A glutamate on a helix of the target, a bacterial PTS EIIA type-4 domain-containing protein, faces the CDR2 loop of a nanobody and offers it a charged hydrogen-bond acceptor.

Target sequence: MRRFIFASHHYLAYGLKDTVDFLTNKAKTIYDINAYAEDKEQNLESRVKELFDTFDPQDEVIVLTDLLGGSVYQKFYPYISERVHVLCGMNLPMAMSMVLAQEDVPFSEKRISEILEECKNQIVYVNTLRCASTMDGDDE

Starting nanobody: QVQLVESGGALVQPGGSLRLSCAASGFTGPPRATRWYRQAPGKEREWVAGMSIRYGFESYEDSVKGRFTISRDDARNTVYLQMNSLKPEDTAVYYCNVISDREYWGQGTQVTVSS

Structure prediction before any mutation:
């Protein structure tokens, strides 16, 4: 079974989950981990461990994190395996692509890399696109 | 000695409901999670649902989502699986699995959904 975890400093993970749930009509269950938020007593390492303990050990797990090398990312690093994929730099295109990916095809390194390349292409300076469209000379 | 005792399995008609219980005793350390598995005749054991103890995470297999609910009674040290809108494909032996210092398994309780 495929699992989705969004994890961030503060409520970025909550906001991304809420937006994806809206856009997909809650097509998939997404677990948000919001580090350094309201609960001063929560241990991030313990929260991550306890969440993984609820899953089937054979589950495919997709973890989206915010900053590469940050404290949130570091708590997931020990879980990386053939079935546990950790991505950094989460944004809406990445989250939508991962959540909507065909479920009966397991994620491979190649497939994840292809998805990430497409997602990177959606990070653009829009002013340049406007100029390119004008320069193409499509006056119709 | 750690003991896990499942109960509540029965014969029920399609569309019916059952509540399974997993009573835990003898733990020397606090458990972290309880999971429910099931095994139909001639099939591999499959994960059904999980619940974490401290942080209250809940997870469900897609085919049971919205029909099954996992819950806990801390006073009784018991975890429940409420099963609604039961279907013939839910027929299986249901096993409780507790994560603590290691994994512990119960003996199972039979659920049969038949017309």
């Amino acid at each position: 079974m495929r699992r989705f975890i969004f994890a961030s400093h503060h409520y970025l993970a909550y906001g991304l989950k809420d937006t994806v749930d809206f856009l997909t009509n809650k097509a998939k269950t997404i677990y948000d981990i919001n580090a350094y938020a309201e609960d001063k007593e929560q241990n991030l390492e313990s929260r991550v461990k306890e969440l993984f303990d609820t899953f089937d050990p054979q589950d495919e797990v997709i973890v989206l994190t915010d900053l590469l090398g940050g404290s949130v990312y570091q708590k997931f690093y020990p879980y990386i395996s053939e079935r546990v994929h950790v991505l950094c730099g989460m944004n809406l295109p990445m989250a939508m692509s991962m959540v909507l990916a065909q479920e009966d095809v397991p994620f491979s390194e190649k497939r994840i890399s292809e998805i990430l390349e497409e997602c990177k292409n959606q990070i653009v300076y829009v002013n340049t696109l406007r100029c390119a469209s004008t320069m193409d000379g499509d006056d119709e | 000695q750690v003991q896990l005792v499942e109960s509540g399995g029965a014969l029920v008609q399609p569309g019916g409901s059952l509540r399974l219980s997993c009573a835990a005793s003898g733990f020397t350390g606090p458990p972290r999670a309880t999971r429910w598995y099931r095994q139909a005749p001639g099939k591999e054991r499959e994960w059904v649902a999980g619940m974490s103890i401290r942080y209250g995470f809940e997870s469900y297999e897609d085919s049971v989502k919205g029909r099954f609910t996992i819950s806990r009674d801390d006073a009784r040290n018991t975890v429940y699986l409420q099963m609604n809108s039961l279907k013939p494909e839910d027929t299986a032996v249901y096993y409780c699995n507790v994560i603590s210092d290691r994994e512990y398994w119960g003996q199972g309780t039979q659920v049969t959904v038949s017309s």

That glutamate is Glu50, with each chain numbered sequentially rather than by an antibody scheme. Nearby, the binder's CDR1 meets target Asp53, and its framework rests against target Phe55 and Asp56. Every structure and effect here is computed, and none rests on a binding measurement. Each candidate is compared with the baseline, the best design so far.

Problem: What does Gly29Ser do in the binder's CDR1?

Solution: It is predicted to be neutral. Neither glycine nor serine makes a lasting contact with the target, and the baseline stands.

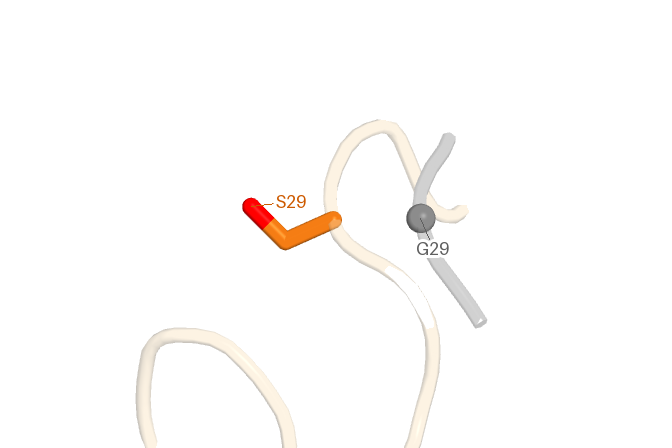
Gly29Ser has no target residue near enough to draw; close-ups show old side chains in gray, new ones in orange and target residues in blue. Only one of the repeated predictions is pictured each time, with dashes for its possible hydrogen bonds; the text follows the consensus of the predictions, so the two can differ.

Problem: How does Gly50Phe+Ser52Leu+Tyr55Asp fare in CDR2?

Solution: Predicted affinity falls sharply. In the baseline, binder Gly50 grazes target Thr54, Ser52 hydrogen-bonds to target Glu50, and Tyr55 lies against target Ser46, Arg47 and Glu50. The candidate cannot be placed reliably, and no single substitution can be blamed.

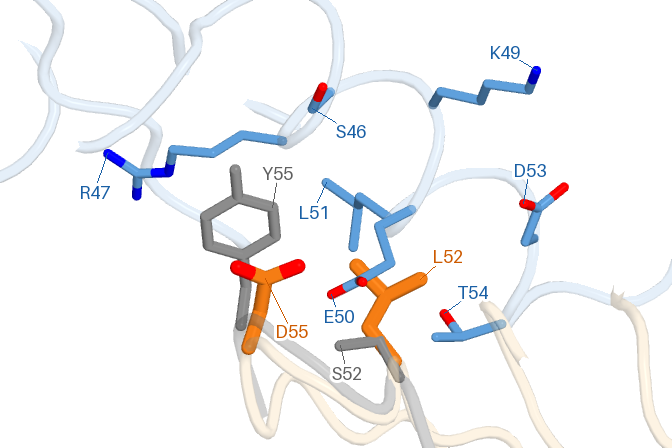
Tyr55Asp and Ser52Leu are overlaid on the earlier pose near target Ser46, Arg47 and Glu50.

Problem: What about Tyr55Leu alone?

Solution: It is predicted to be strongly deleterious. Tyrosine covers the target helix from Ser46 to Glu50, whereas leucine yields no dependable pose. Hydrophobicity alone probably cannot replace the broad, hydroxyl-bearing ring.

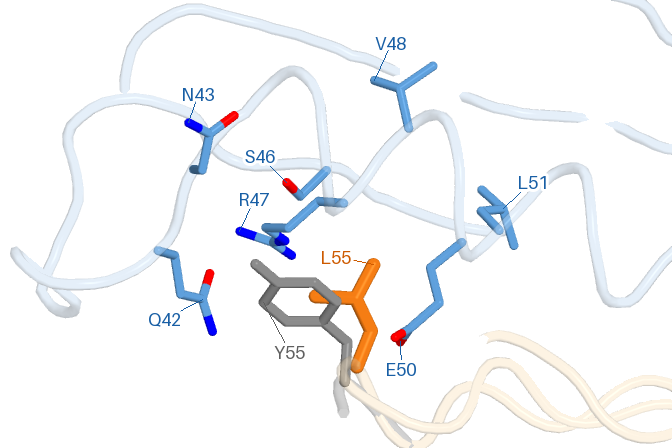
Tyr55Leu is overlaid on the earlier pose beside target Ser46, Arg47 and Glu50.

Problem: What follows from Phe57His, also in CDR2?

Solution: This candidate greatly underperforms in silico. Phenylalanine rests on target Leu51, while histidine leaves the binding mode uncertain. A more polar ring plausibly makes a poor partner for leucine.

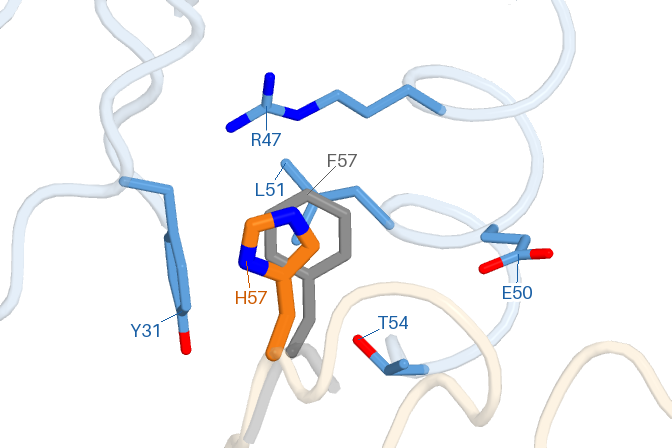
Phe57His appears with target Tyr31, Arg47 and Leu51.

Problem: How does Arg54Ser in CDR2 affect the complex?

Solution: Predicted affinity rises, and this becomes the baseline. Arginine hydrogen-bonds to target Glu50 only through its backbone; serine keeps that bond and adds one from its hydroxyl. The backbone bond to Glu50 from binder Tyr55 gives way to one from Ile53, and binder Arg32 now touches the glutamate too. A short, well-placed donor seems more useful here than an opposite charge.

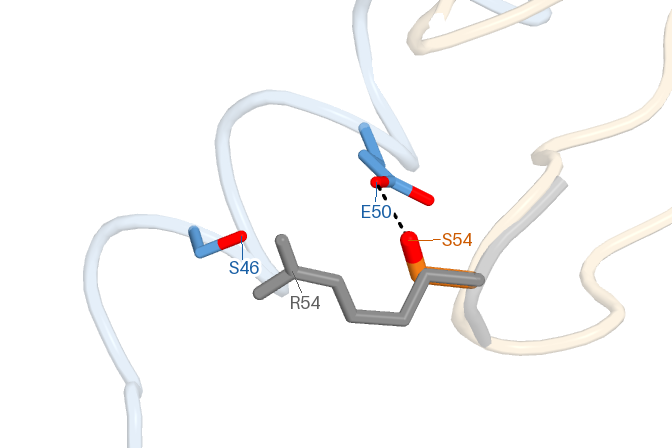
Arg54Ser is shown beside target Ser46 and Glu50.

Problem: What does Phe57Met do?

Solution: It is predicted to destabilize the complex severely. Phenylalanine's contact with target Leu51 gives way to an unresolved pose. Methionine is nonpolar but flexible, suggesting that the ring's shape matters too.

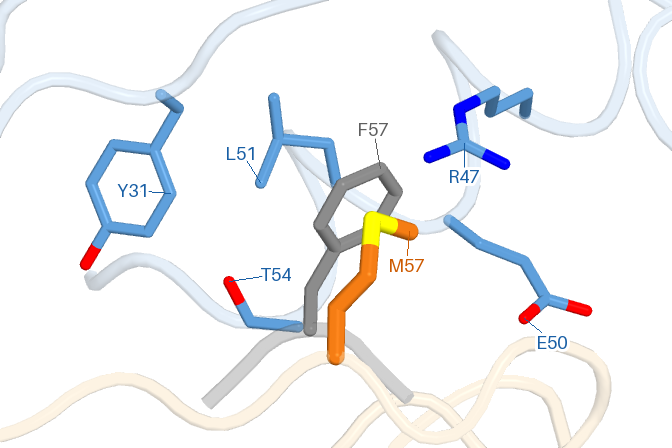
Phe57Met appears among target Tyr31, Arg47 and Leu51.

Problem: What comes of Ile99Val in CDR3?

Solution: The candidate is expected to be a stronger binder and is carried forward. Valine, a carbon smaller, still rests against target Asp53. Binder Ala33 gains contact with target Thr54, while binder Arg35 leaves Thr54 and moves its hydrogen bond from the target backbone at Phe55 to that at Asp53. Binder Ser59 loses its bond to the Thr54 backbone. The smaller side chain may let its neighbors settle differently.

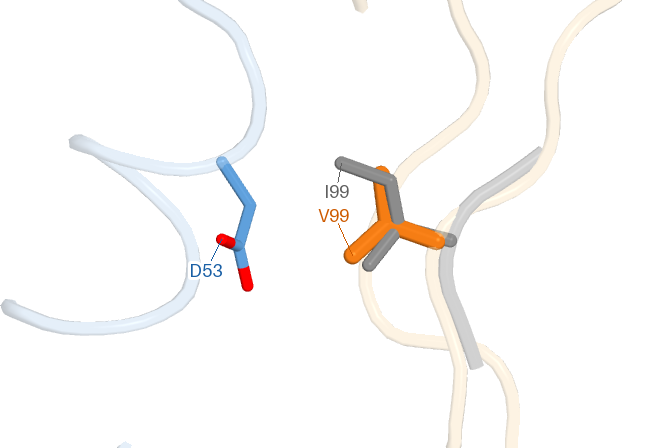
Ile99Val is shown with target Asp53.

Problem: And Val99Tyr at the same position?

Solution: Predicted affinity falls steeply. Valine fits against target Asp53, but tyrosine gives no trustworthy placement, perhaps because its ring is too bulky.

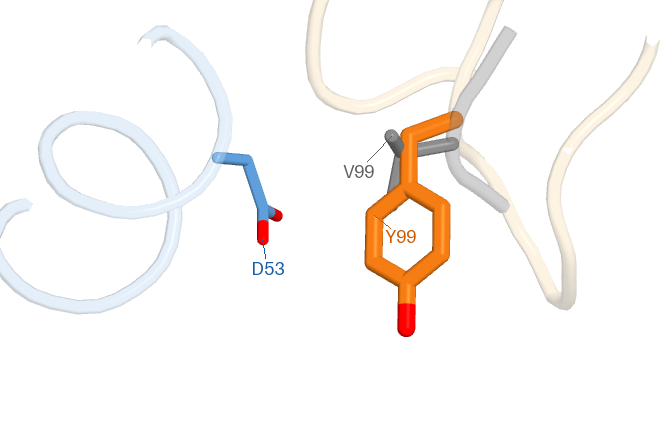
Val99Tyr appears beside target Asp53.

Problem: What is the effect of Arg35Tyr in CDR1?

Solution: It is predicted to be highly deleterious. Arginine hydrogen-bonds to the backbone of target Asp53 and touches target Pro57. With tyrosine the pose is uncertain, possibly because a rigid ring cannot reproduce that reach.

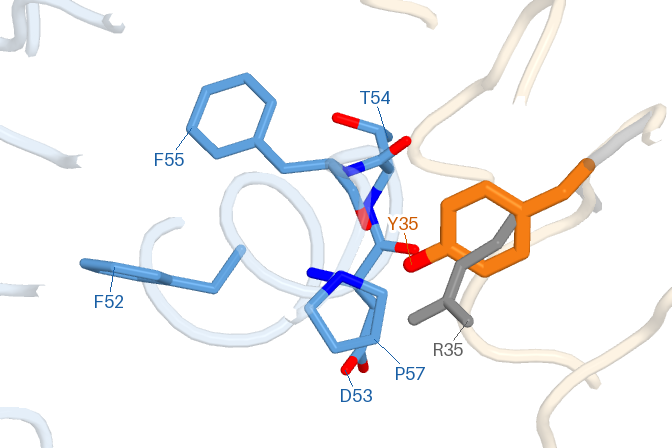
Arg35Tyr is overlaid on the earlier pose near target Asp53, Phe55 and Pro57.

Problem: How does Gly29Ser behave on the present baseline?

Solution: Predicted affinity is essentially unchanged. The position still has no stable target partner, and glycine stays.

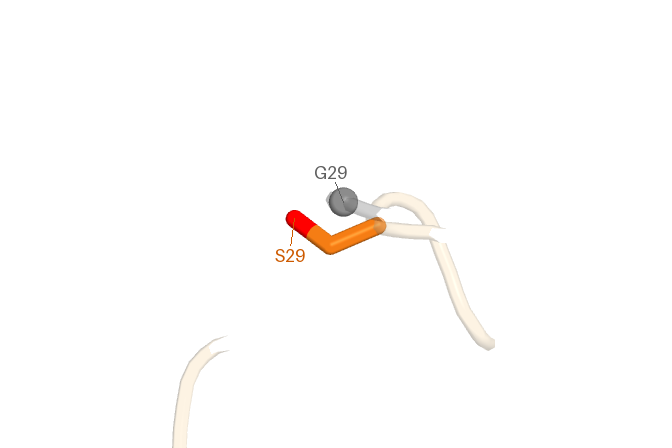
Gly29Ser is shown with no target residue within drawing distance.

Problem: What happens with Val99Asn?

Solution: The candidate is expected to be a much weaker binder. Asparagine only grazes target Asp53, and binder Arg35 loses target Pro57. Binder Arg32 shifts its packing from target Glu50 to Asp53, and the backbone bond to Glu50 returns from binder Ile53 to Tyr55. Position 99 appears to prefer a compact, nonpolar side chain, even beside an aspartate.

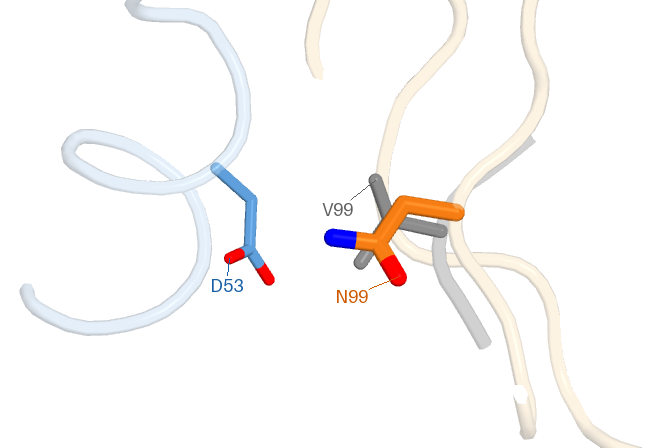
Val99Asn is drawn with target Asp53.

Problem: How does Tyr55Arg compare with the baseline?

Solution: It underperforms badly in silico. Tyrosine by now hydrogen-bonds to target Ser46 as well as covering the helix, while arginine produces no reliable pose. A positive charge near target Glu50 apparently cannot replace that fit.

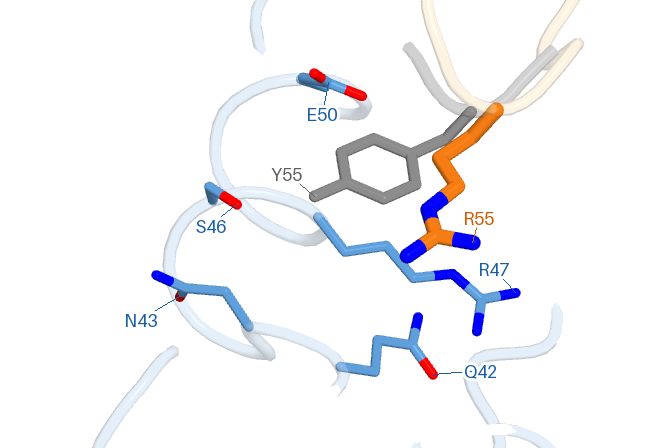
Tyr55Arg appears near target Ser46, Arg47 and Glu50.

Problem: What does Phe57Trp bring?

Solution: Predicted affinity falls, though less than with histidine or methionine. Tryptophan keeps target Leu51 but trades Arg47 for Tyr31 and Ile33. At target Glu50, binder Ser52 swaps packing for a hydrogen bond, and binder Ile53 loses its backbone bond. The larger ring may displace the loop.

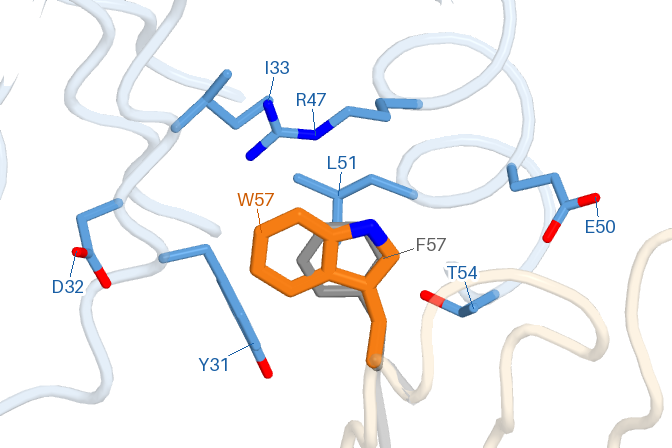
Phe57Trp is shown among target Tyr31, Ile33, Arg47 and Leu51.

Problem: What results from Met51Leu+Ser54Asn+Glu103Asp, spanning CDR2 and CDR3?

Solution: The combination is predicted to stabilize the complex and becomes the baseline. Binder Asn54 keeps serine's hydrogen bonds to target Glu50 and also leans against it. Binder position 51 still only brushes target Thr54, and binder position 103 still lacks a steady partner. Binder Ser52 exchanges packing for a hydrogen bond to Glu50, and Ser59 gains bonds to target Thr54. The asparagine is a plausible contributor, but no candidate isolates it.

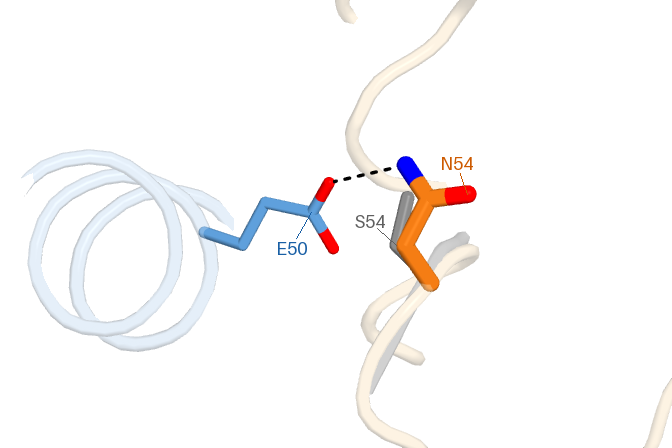
Ser54Asn is shown with target Glu50.

Problem: What does Ser52Asp do in CDR2?

Solution: It is predicted to destabilize the complex greatly. Serine hydrogen-bonds to target Glu50, whereas aspartate leaves no credible pose. Replacing a donor with a negative charge probably repels the glutamate.

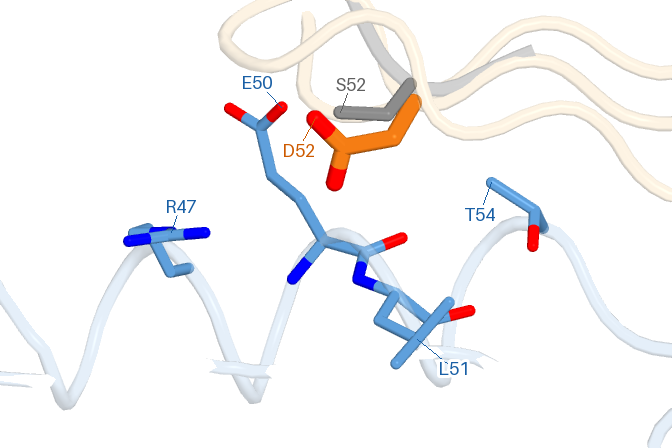
Ser52Asp is overlaid on the earlier pose near target Glu50, Leu51 and Thr54.

Problem: How does Glu58Asp in CDR2 fare?

Solution: Predicted affinity falls a long way. Both residues bond through their backbone to target Tyr31, though binder Ile53 loses its backbone bond to target Glu50. These contacts do not fully explain so large a drop.

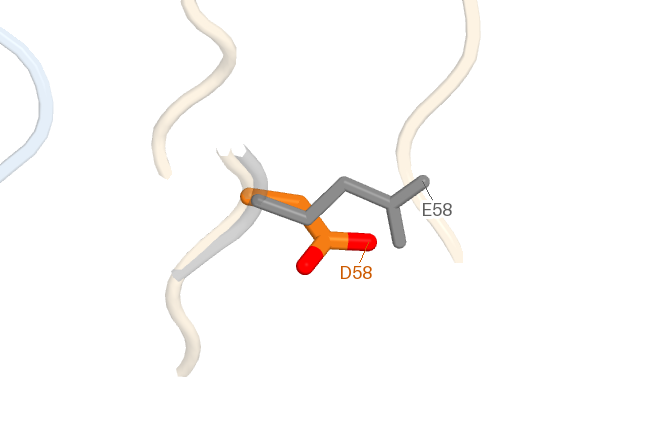
Glu58Asp is shown with no target residue close enough to draw.

The best design overall carries Met51Leu+Arg54Asn+Ile99Val+Glu103Asp. It far outperforms the starting nanobody in silico, and its interface is modelled with moderate confidence.

Final sequence: QVQLVESGGALVQPGGSLRLSCAASGFTGPPRATRWYRQAPGKEREWVAGLSINYGFESYEDSVKGRFTISRDDARNTVYLQMNSLKPEDTAVYYCNVVSDRDYWGQGTQVTVSS

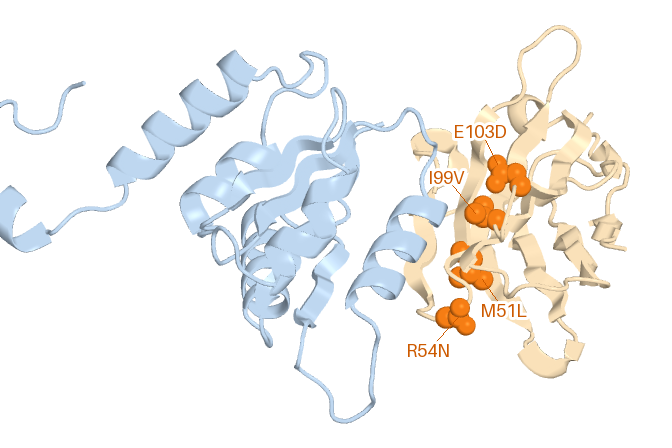
The final complex shows the target in pale blue, the binder in pale orange and side chains that differ from the start as orange spheres.

What, then, does this target want? The predictions favor a CDR2 that surrounds target Glu50 with neutral hydrogen-bond donors: serine at 52, the backbone at 53, and asparagine or serine at 54. They favor binder Tyr55 across target Ser46 and Arg47, and binder Phe57 against target Leu51. Around target Asp53, they favor a compact valine at binder position 99 and an arginine at 35 that reaches the target backbone. Binder Arg32 supplies a salt bridge to Asp53 and framework Trp47 supplies packing, though neither is varied here.

The predictions disfavor an acid at binder position 52, leucine or arginine at 55, and a polar, flexible or larger replacement at 57. They also argue against tyrosine at 35, a bulky or polar residue at 99, and shortening Glu58, however conservative that substitution looks.